# Reading the interface between a minibinder and a ferredoxin domain

The surface this binder covers consists mostly of loops, where arginines lie among cysteines and phenylalanines. It belongs to a 2Fe-2S ferredoxin-type domain-containing protein from Paracoccaceae, and the binder is a helical miniprotein of 76 residues.

Target sequence: MPDVTFLNIARTVEVQDGETILSAALAASIDYPHGCKSGRCGRCKTRLVEGAVDLFEHSRFALPPEERAAGLILACRAVPTGNASIVWLEGDATTRPFDTLRGEVV

Starting binder sequence: PSEKEIMDVIEEFRKNALDIIENDEDATEQHIRDVAAAAVNYHPNPIVTRQIRKDLKKIIKLLRKVKKLRRKRKHN

Modelled complex:
């Protein structure tokens, strides 16, 4: 069973086989940013610092392909395939109606 | 952006929002607003924003109707 380290709070949690990072975080009483839990809203957007995940079906609006290529994942749809470390992005632009961090780059 | 890309984004927003209503019995208005924000942030264009705001109003009205029907049925 993979261990995931939540760097925001320096905690390591054991993730059950087939369990998403978000599910494991909530089961461990971590106040993890989330919304729809189905990969459509993007509130659980997370930087994958180390390790690998299987990323299941999600909206390109919640996680654009360029953000996925840059190492971002959605914790509600990501199942770790081995030990990993992550940083969730709550408190950045993800809770705002318009994401100015994206719109100026491309 | 092309007219096709604009319409594709709007249609995909509608699908994403309606899927939440259909598949999540505990869906909230905030969930739908979050999906709208994600779509607008993905394609920041005044035409997309204006149309998504119009559709969002209609979809939230739909959510309210669905939740009322679910409360009465007790079998969902």
């Amino acid at each position: 069973m993979p261990d995931v380290t939540f760097l925001n709070i320096a905690r390591t949690v054991e993730v059950q086989d087939g369990e998403t990072i978000l599910s494991a975080a909530l089961a461990a009483s971590i106040d993890y940013p989330h919304g729809c839990k189905s990969g459509r809203c993007g509130r659980c957007k997370t930087r994958l610092v180390e390790g690998a995940v299987d990323l299941f079906e999600h909206s390109r609006f919640a996680l654009p392909p360029e953000e996925r290529a840059a190492g971002l994942i959605l914790a509600c749809r990501a199942v770790p395939t081995g030990n990993a470390s992550i940083v969730w992005l709550e408190g950045d632009a993800t809770t705002r109606p318009f994401d100015t961090l994206r719109g100026e780059v491309v | 952006p092309s007219e096709k890309e604009i319409m594709d984004v709007i249609e995909e927003f509608r699908k994403n929002a309606l899927d939440i209503i259909e598949n999540d019995e505990d869906a909230t208005e905030q969930h739908i607003r979050d999906v709208a924000a994600a779509a607008v942030n993905y394609h920041p264009n005044p035409i997309v924003t204006r149309q998504i705001r119009k559709d969002l109003k209609k979809i939230i009205k739909l959510l309210r109707k669905v939740k009322k029907l679910r409360r009465k049925r007790k079998h969902n």

Every structure and binding outcome here comes from computation rather than experiment.

At the start, the binder's first two helices flank the target's R40 and F61, and the second also reaches C36, R43 and F98. Each step makes substitutions in the running best, initially this starting design. Substituted residues always belong to the binder, and the partners they touch belong to the target.

## Step 1: N41Y

N41, on helix 2, rests against the target's F98. Relative to the running best, N41Y probably binds about the same in the model. The tyrosine keeps F98 and adds R96, but the binder's V40 loses its contact with F98, so gain and loss may cancel. N41 stays.

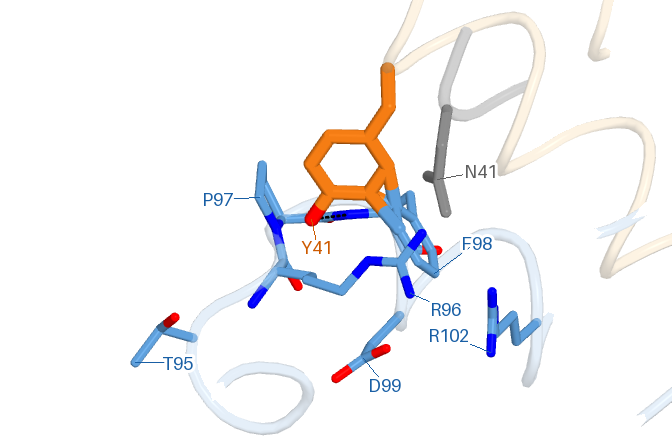
N41Y near target R96 and F98, with the old side chain gray, the new one orange and target residues blue. Throughout, dashed lines are the polar contacts of just the one model drawn; some don't hold up in repeat predictions, and the text doesn't count them.

## Step 2: N16F

N16, on helix 1, lies against the target's R40 and hydrogen-bonds to S59. The N16F variant's predicted engagement with the target fades, and the model cannot place the binder reliably. Phenylalanine is bulkier and cannot make that hydrogen bond, either of which could matter. N16 is retained.

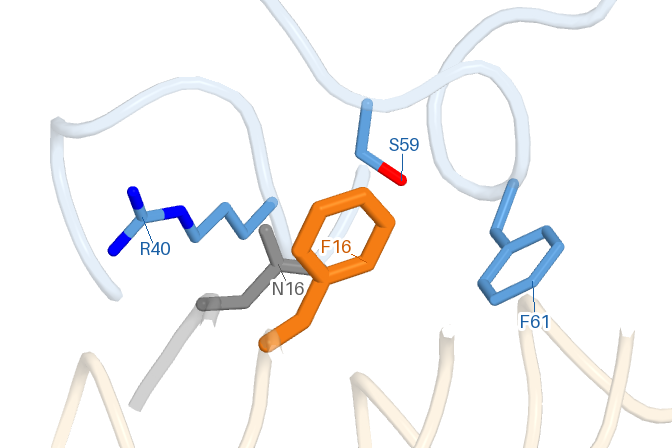
N16F beside target R40, S59 and F61.

## Step 3: A37R

A37, on helix 2, only grazes the target's R96. The calculations indicate that A37R favors complex formation. The arginine hydrogen-bonds to the backbone of R96 and lies against R96 and F98. Its length apparently lets it use a loop that alanine hardly reaches, despite the positive charge on R96. A37R joins the running best.

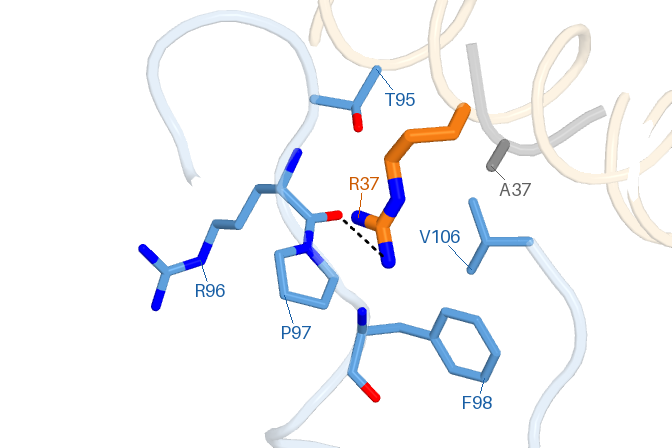
A37R with the target segment from T95 to F98.

## Step 4: R33Y + A38Y

On helix 2, R33 touches the target's V105, while A38 sits against C41 and F61. There is reason to expect that R33Y + A38Y makes binding much weaker. No dependable pose emerges. A tyrosine may be too large for the space at position 38, but its effect cannot be separated from that of R33Y. Both are dropped.

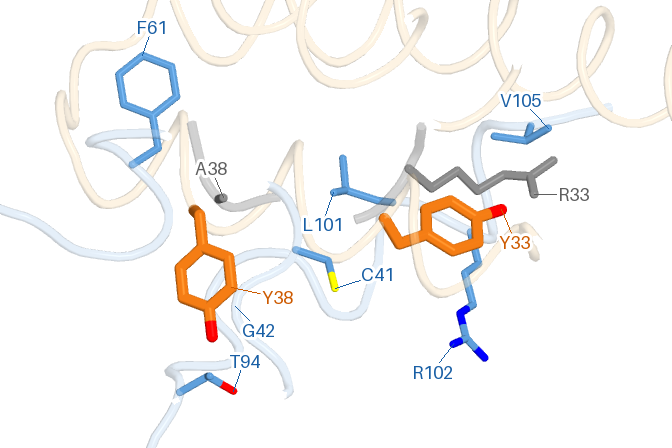
R33Y + A38Y with target C41, F61 and V105.

## Step 5: H31D + R37E

H31, on helix 2, contacts the target's G35 and C36 and hydrogen-bonds to the G35 backbone. R37 holds the R96 backbone and touches F98. Relative to the running best, H31D + R37E is predicted to bind worse.

D31 keeps only C36. E37 still touches R96 and F98 and forms a salt bridge with R96, but both backbone hydrogen bonds are gone. The new charge pair seems not to cover the combined losses, and neither substitution is kept.

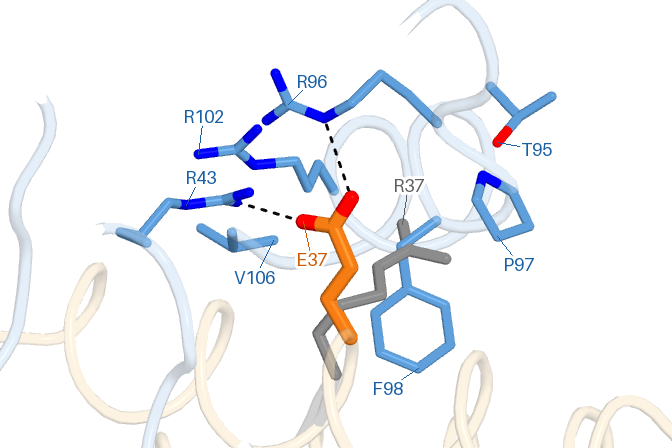
R37E near target R96 and F98.

## Step 6: E12K

E12, on helix 1, forms a salt bridge with the target's R60 and nestles against R60 and F61. The E12K variant's computed engagement falls sharply, leaving its placement uncertain. Lysine puts a positive charge where R60 had a negative partner, probably turning attraction into repulsion. E12 remains.

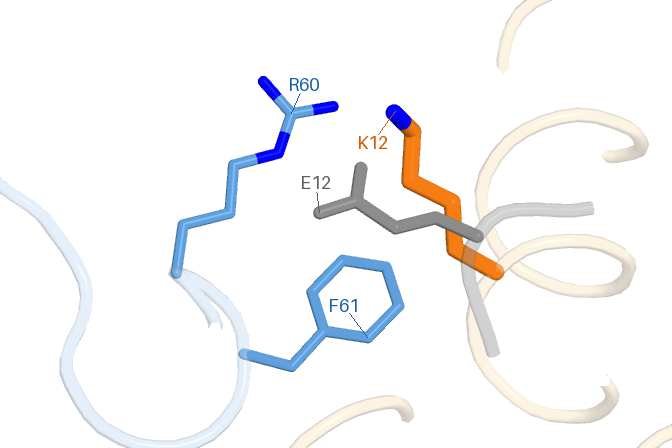
E12K facing target R60 and F61.

## Step 7: A38E

A38 offers just a methyl group to the target's C41 and F61. The calculations indicate that A38E strongly disfavors complex formation, and they give no trustworthy pose. Although the target has arginines nearby, this particular spot may be too tight and nonpolar for a carboxylate. The substitution is set aside.

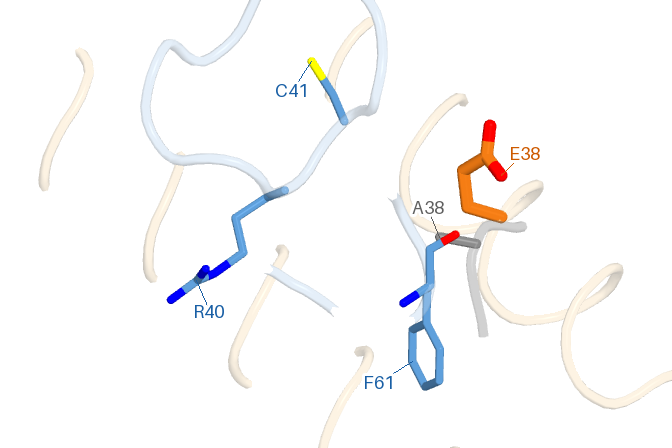
A38E with target R40, C41 and F61.

## Step 8: H31M

H31 lies on the target's G35 and C36, with its hydrogen bond to the G35 backbone. There is reason to expect that H31M makes binding stronger.

Methionine gives up the hydrogen bond but covers both residues, and the binder's V35 picks up contact with the target's C41. A flexible, nonpolar side chain plausibly fits this patch better than histidine or the short, charged aspartate of step 5. H31M is carried forward.

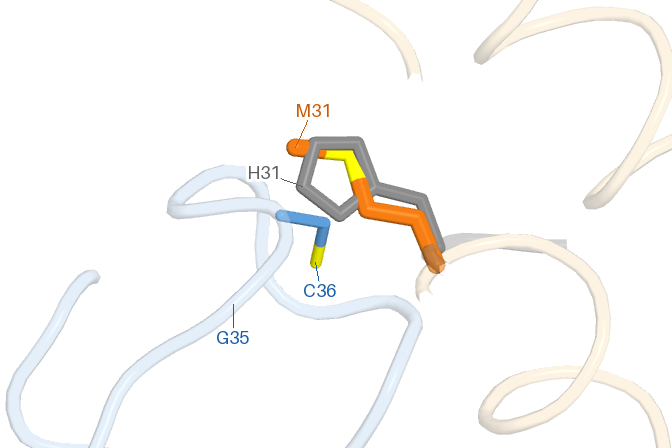
H31M over target G35 and C36.

## Step 9: D34E

D34, on helix 2, sits against the target's R43 and forms a salt bridge with it. Relative to the running best, D34E is predicted to bind worse. Glutamate keeps both interactions, so the contacts do not explain the decline. The running best retains D34.

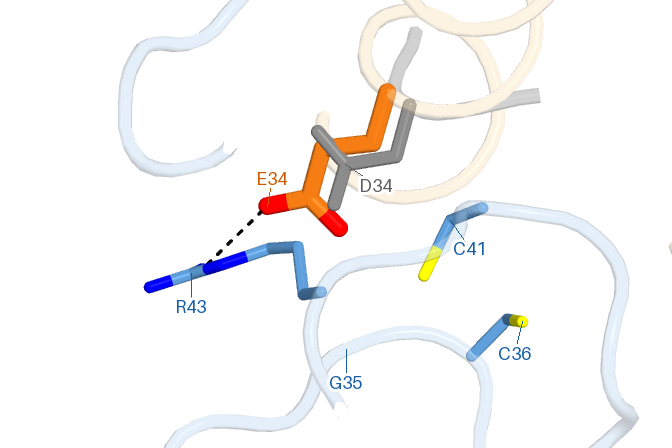
D34E next to target C41 and R43.

## Step 10: F13Y + N16A

On helix 1, F13 just brushes the target's F61, and N16 hydrogen-bonds to S59. The F13Y + N16A variant's modelled engagement weakens greatly. Y13 is as marginal to the interface as F13, while A16 loses the hydrogen bond and hardly reaches R40. That loss is a plausible cause, though this pair does not isolate it. Neither is adopted.

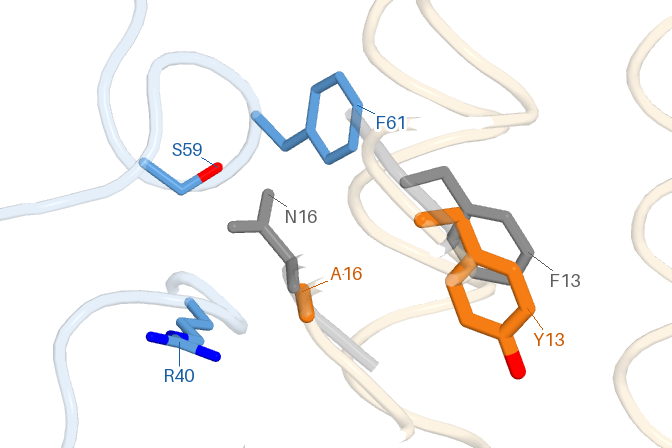
F13Y + N16A near target R40, S59 and F61.

## Step 11: D24N + A38T

D24, in a binder loop, makes only glancing contact with the target's C36, and A38 rests on F61. The calculations indicate that D24N + A38T strongly favors complex formation.

N24 hydrogen-bonds to the C36 backbone, and T38 touches A62 as well as F61. Elsewhere, the binder's R37 gains the target's T95, while its D19 loses a salt bridge with R40. Asparagine can donate a hydrogen bond where aspartate normally cannot, and threonine may fill a space too small for tyrosine or glutamate. The credit cannot be divided, and both enter the running best.

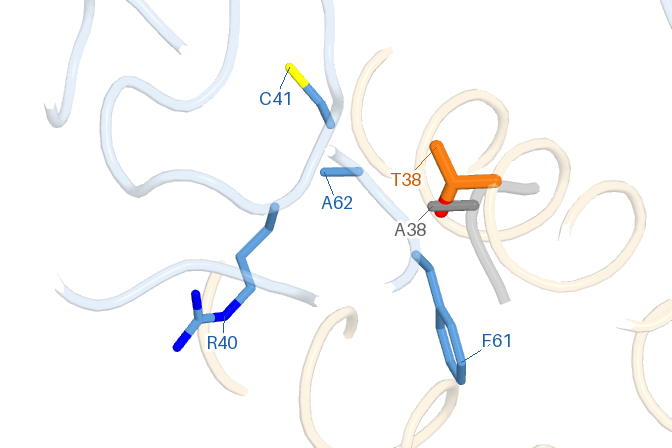
A38T with target C41, F61 and A62.

## Step 12: A39L

A39, on helix 2, also lies against the target's F61. There is reason to expect that A39L makes binding much weaker.

Leucine still touches F61, and the binder's L56 gains F98, but its E12 and Y42 both stop packing against R60. The extra bulk may shift the binder away from that arginine. A39 stays.

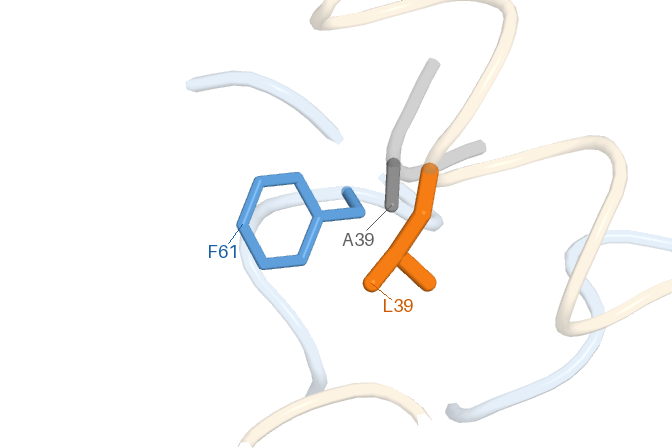
A39L against target F61.

## Step 13: N24Y + R37I

N24 holds the target's C36 backbone. R37 now hydrogen-bonds to T95 and runs along T95, R96 and P97, though close to the like-charged R43. Relative to the running best, N24Y + R37I is predicted to bind far worse.

Y24 rests on S38 without the backbone bond, and I37 only skims A93, T94, R96 and F98. The binder's T38 gains C41 and its V40 gains L101, but these apparently cannot replace the lost hydrogen bonds and packing. Either substitution could be responsible, and both are discarded.

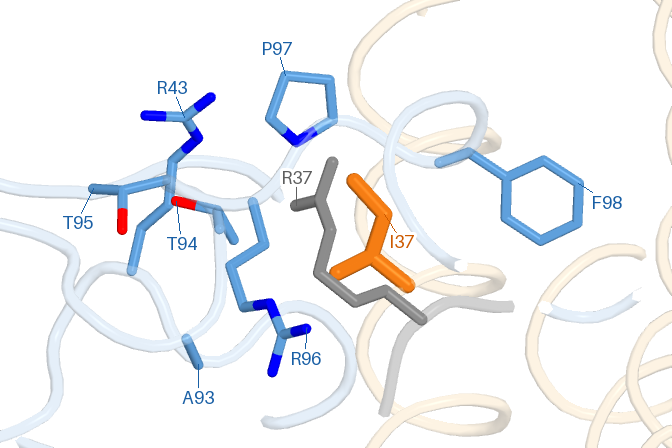
R37I near target R43 and the segment from A93 to F98.

## Step 14: N16V + A36I

N16 now hydrogen-bonds to both R40 and S59 of the target, while A36, on helix 2, touches F98. The N16V + A36I variant's predicted engagement drops steeply, with no reliable pose. Valine cannot make the asparagine's side-chain hydrogen bonds, and isoleucine might crowd F98, but their effects are not separated. The running best is unchanged.

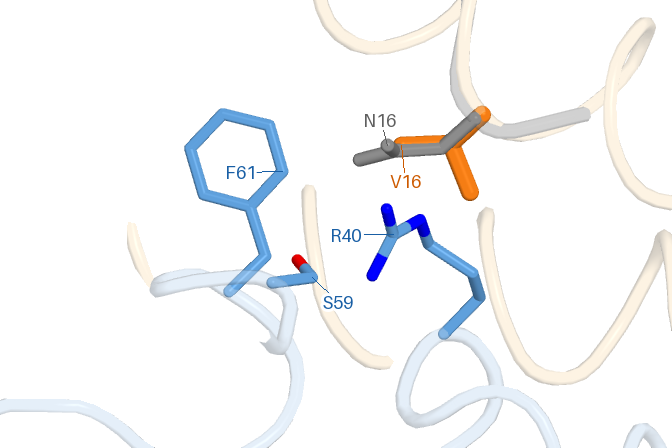
N16V, overlaid on the earlier design's pose, with target R40, S59 and F61.

## Step 15: N16E + D34W

N16 links the target's R40 and S59, and D34 touches C41 while pairing with R43. The calculations indicate that N16E + D34W strongly disfavors complex formation.

E16 trades its hydrogen bonds for a salt bridge with R40. W34 loses the R43 salt bridge but spreads across G35, C41, R43, R96 and P97 and hydrogen-bonds to the T95 backbone. The binder's Q30 and R33 gain P97, and R33 forms a backbone hydrogen bond with F98, while R37 moves away from T95 and R43. Broader contact seems a poor substitute for the original polar pairings, and neither change is kept.

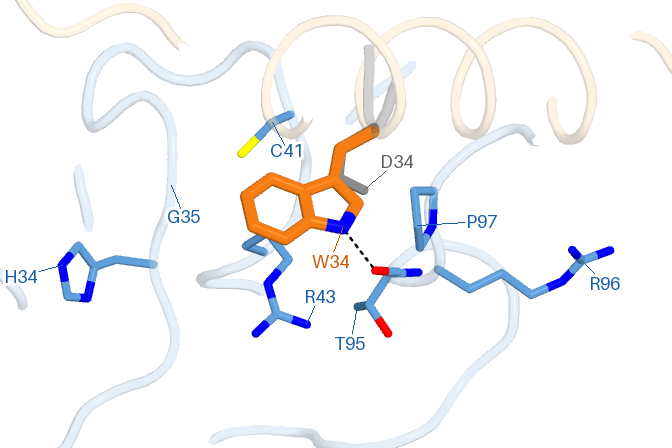
D34W among target G35, C41, R43, T95, R96 and P97.

## Step 16: E12W

E12 still touches the target's R60 and F61 and forms its salt bridge with R60. There is reason to expect that E12W makes binding much weaker, and the model finds no convincing pose. Tryptophan and lysine differ greatly, but both remove the negative charge, which suggests that the salt bridge matters. E12 is retained.

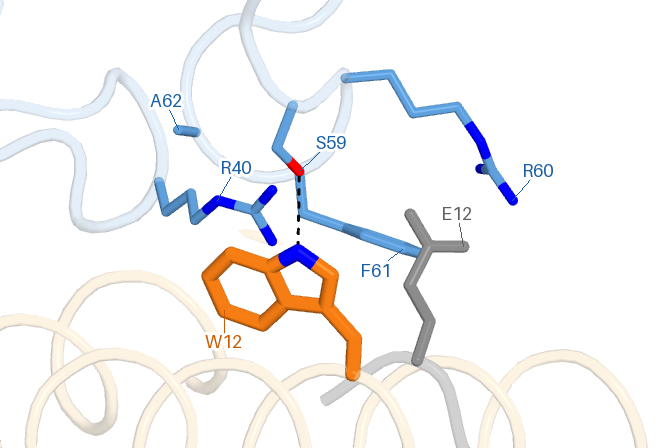
E12W beside target R60 and F61.

## The resulting design

The overall best comes from step 11 and carries D24N + H31M + A37R + A38T. It is predicted to bind far better than the start, with a confidently modelled interface.

Final binder sequence: PSEKEIMDVIEEFRKNALDIIENNEDATEQMIRDVARTAVNYHPNPIVTRQIRKDLKKIIKLLRKVKKLRRKRKHN

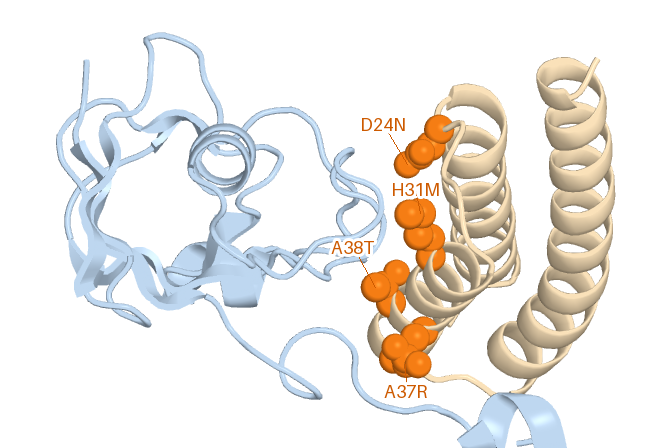
The whole final complex, with the target pale blue, the binder pale orange and side chains that differ from the start as orange spheres.

## What this target wants from a binder

The predictions favor specific polar partners for the target's arginines: the binder's E12 for R60, D34 for R43, and N16 for R40 and neighboring S59. Every variant that replaces one of these fares worse, including the conservative D34E, although most changes at 16 come paired with another.

Around the target's F61, which the binder's V9 and Y42 also cover, they favor small side chains: alanine at 39 and threonine at 38. At the G35 and C36 patch, they favor flexible, nonpolar methionine at 31 and a hydrogen-bonding asparagine at 24, though N24 and T38 are supported only as a pair. At 37, they favor a long arginine that can hydrogen-bond to the target's T95 to F98 loop.

The predictions argue against removing the acid at 12, adding bulk at 39, placing a large or charged residue at 38, and giving up established hydrogen bonds just to gain a salt bridge or a wider footprint.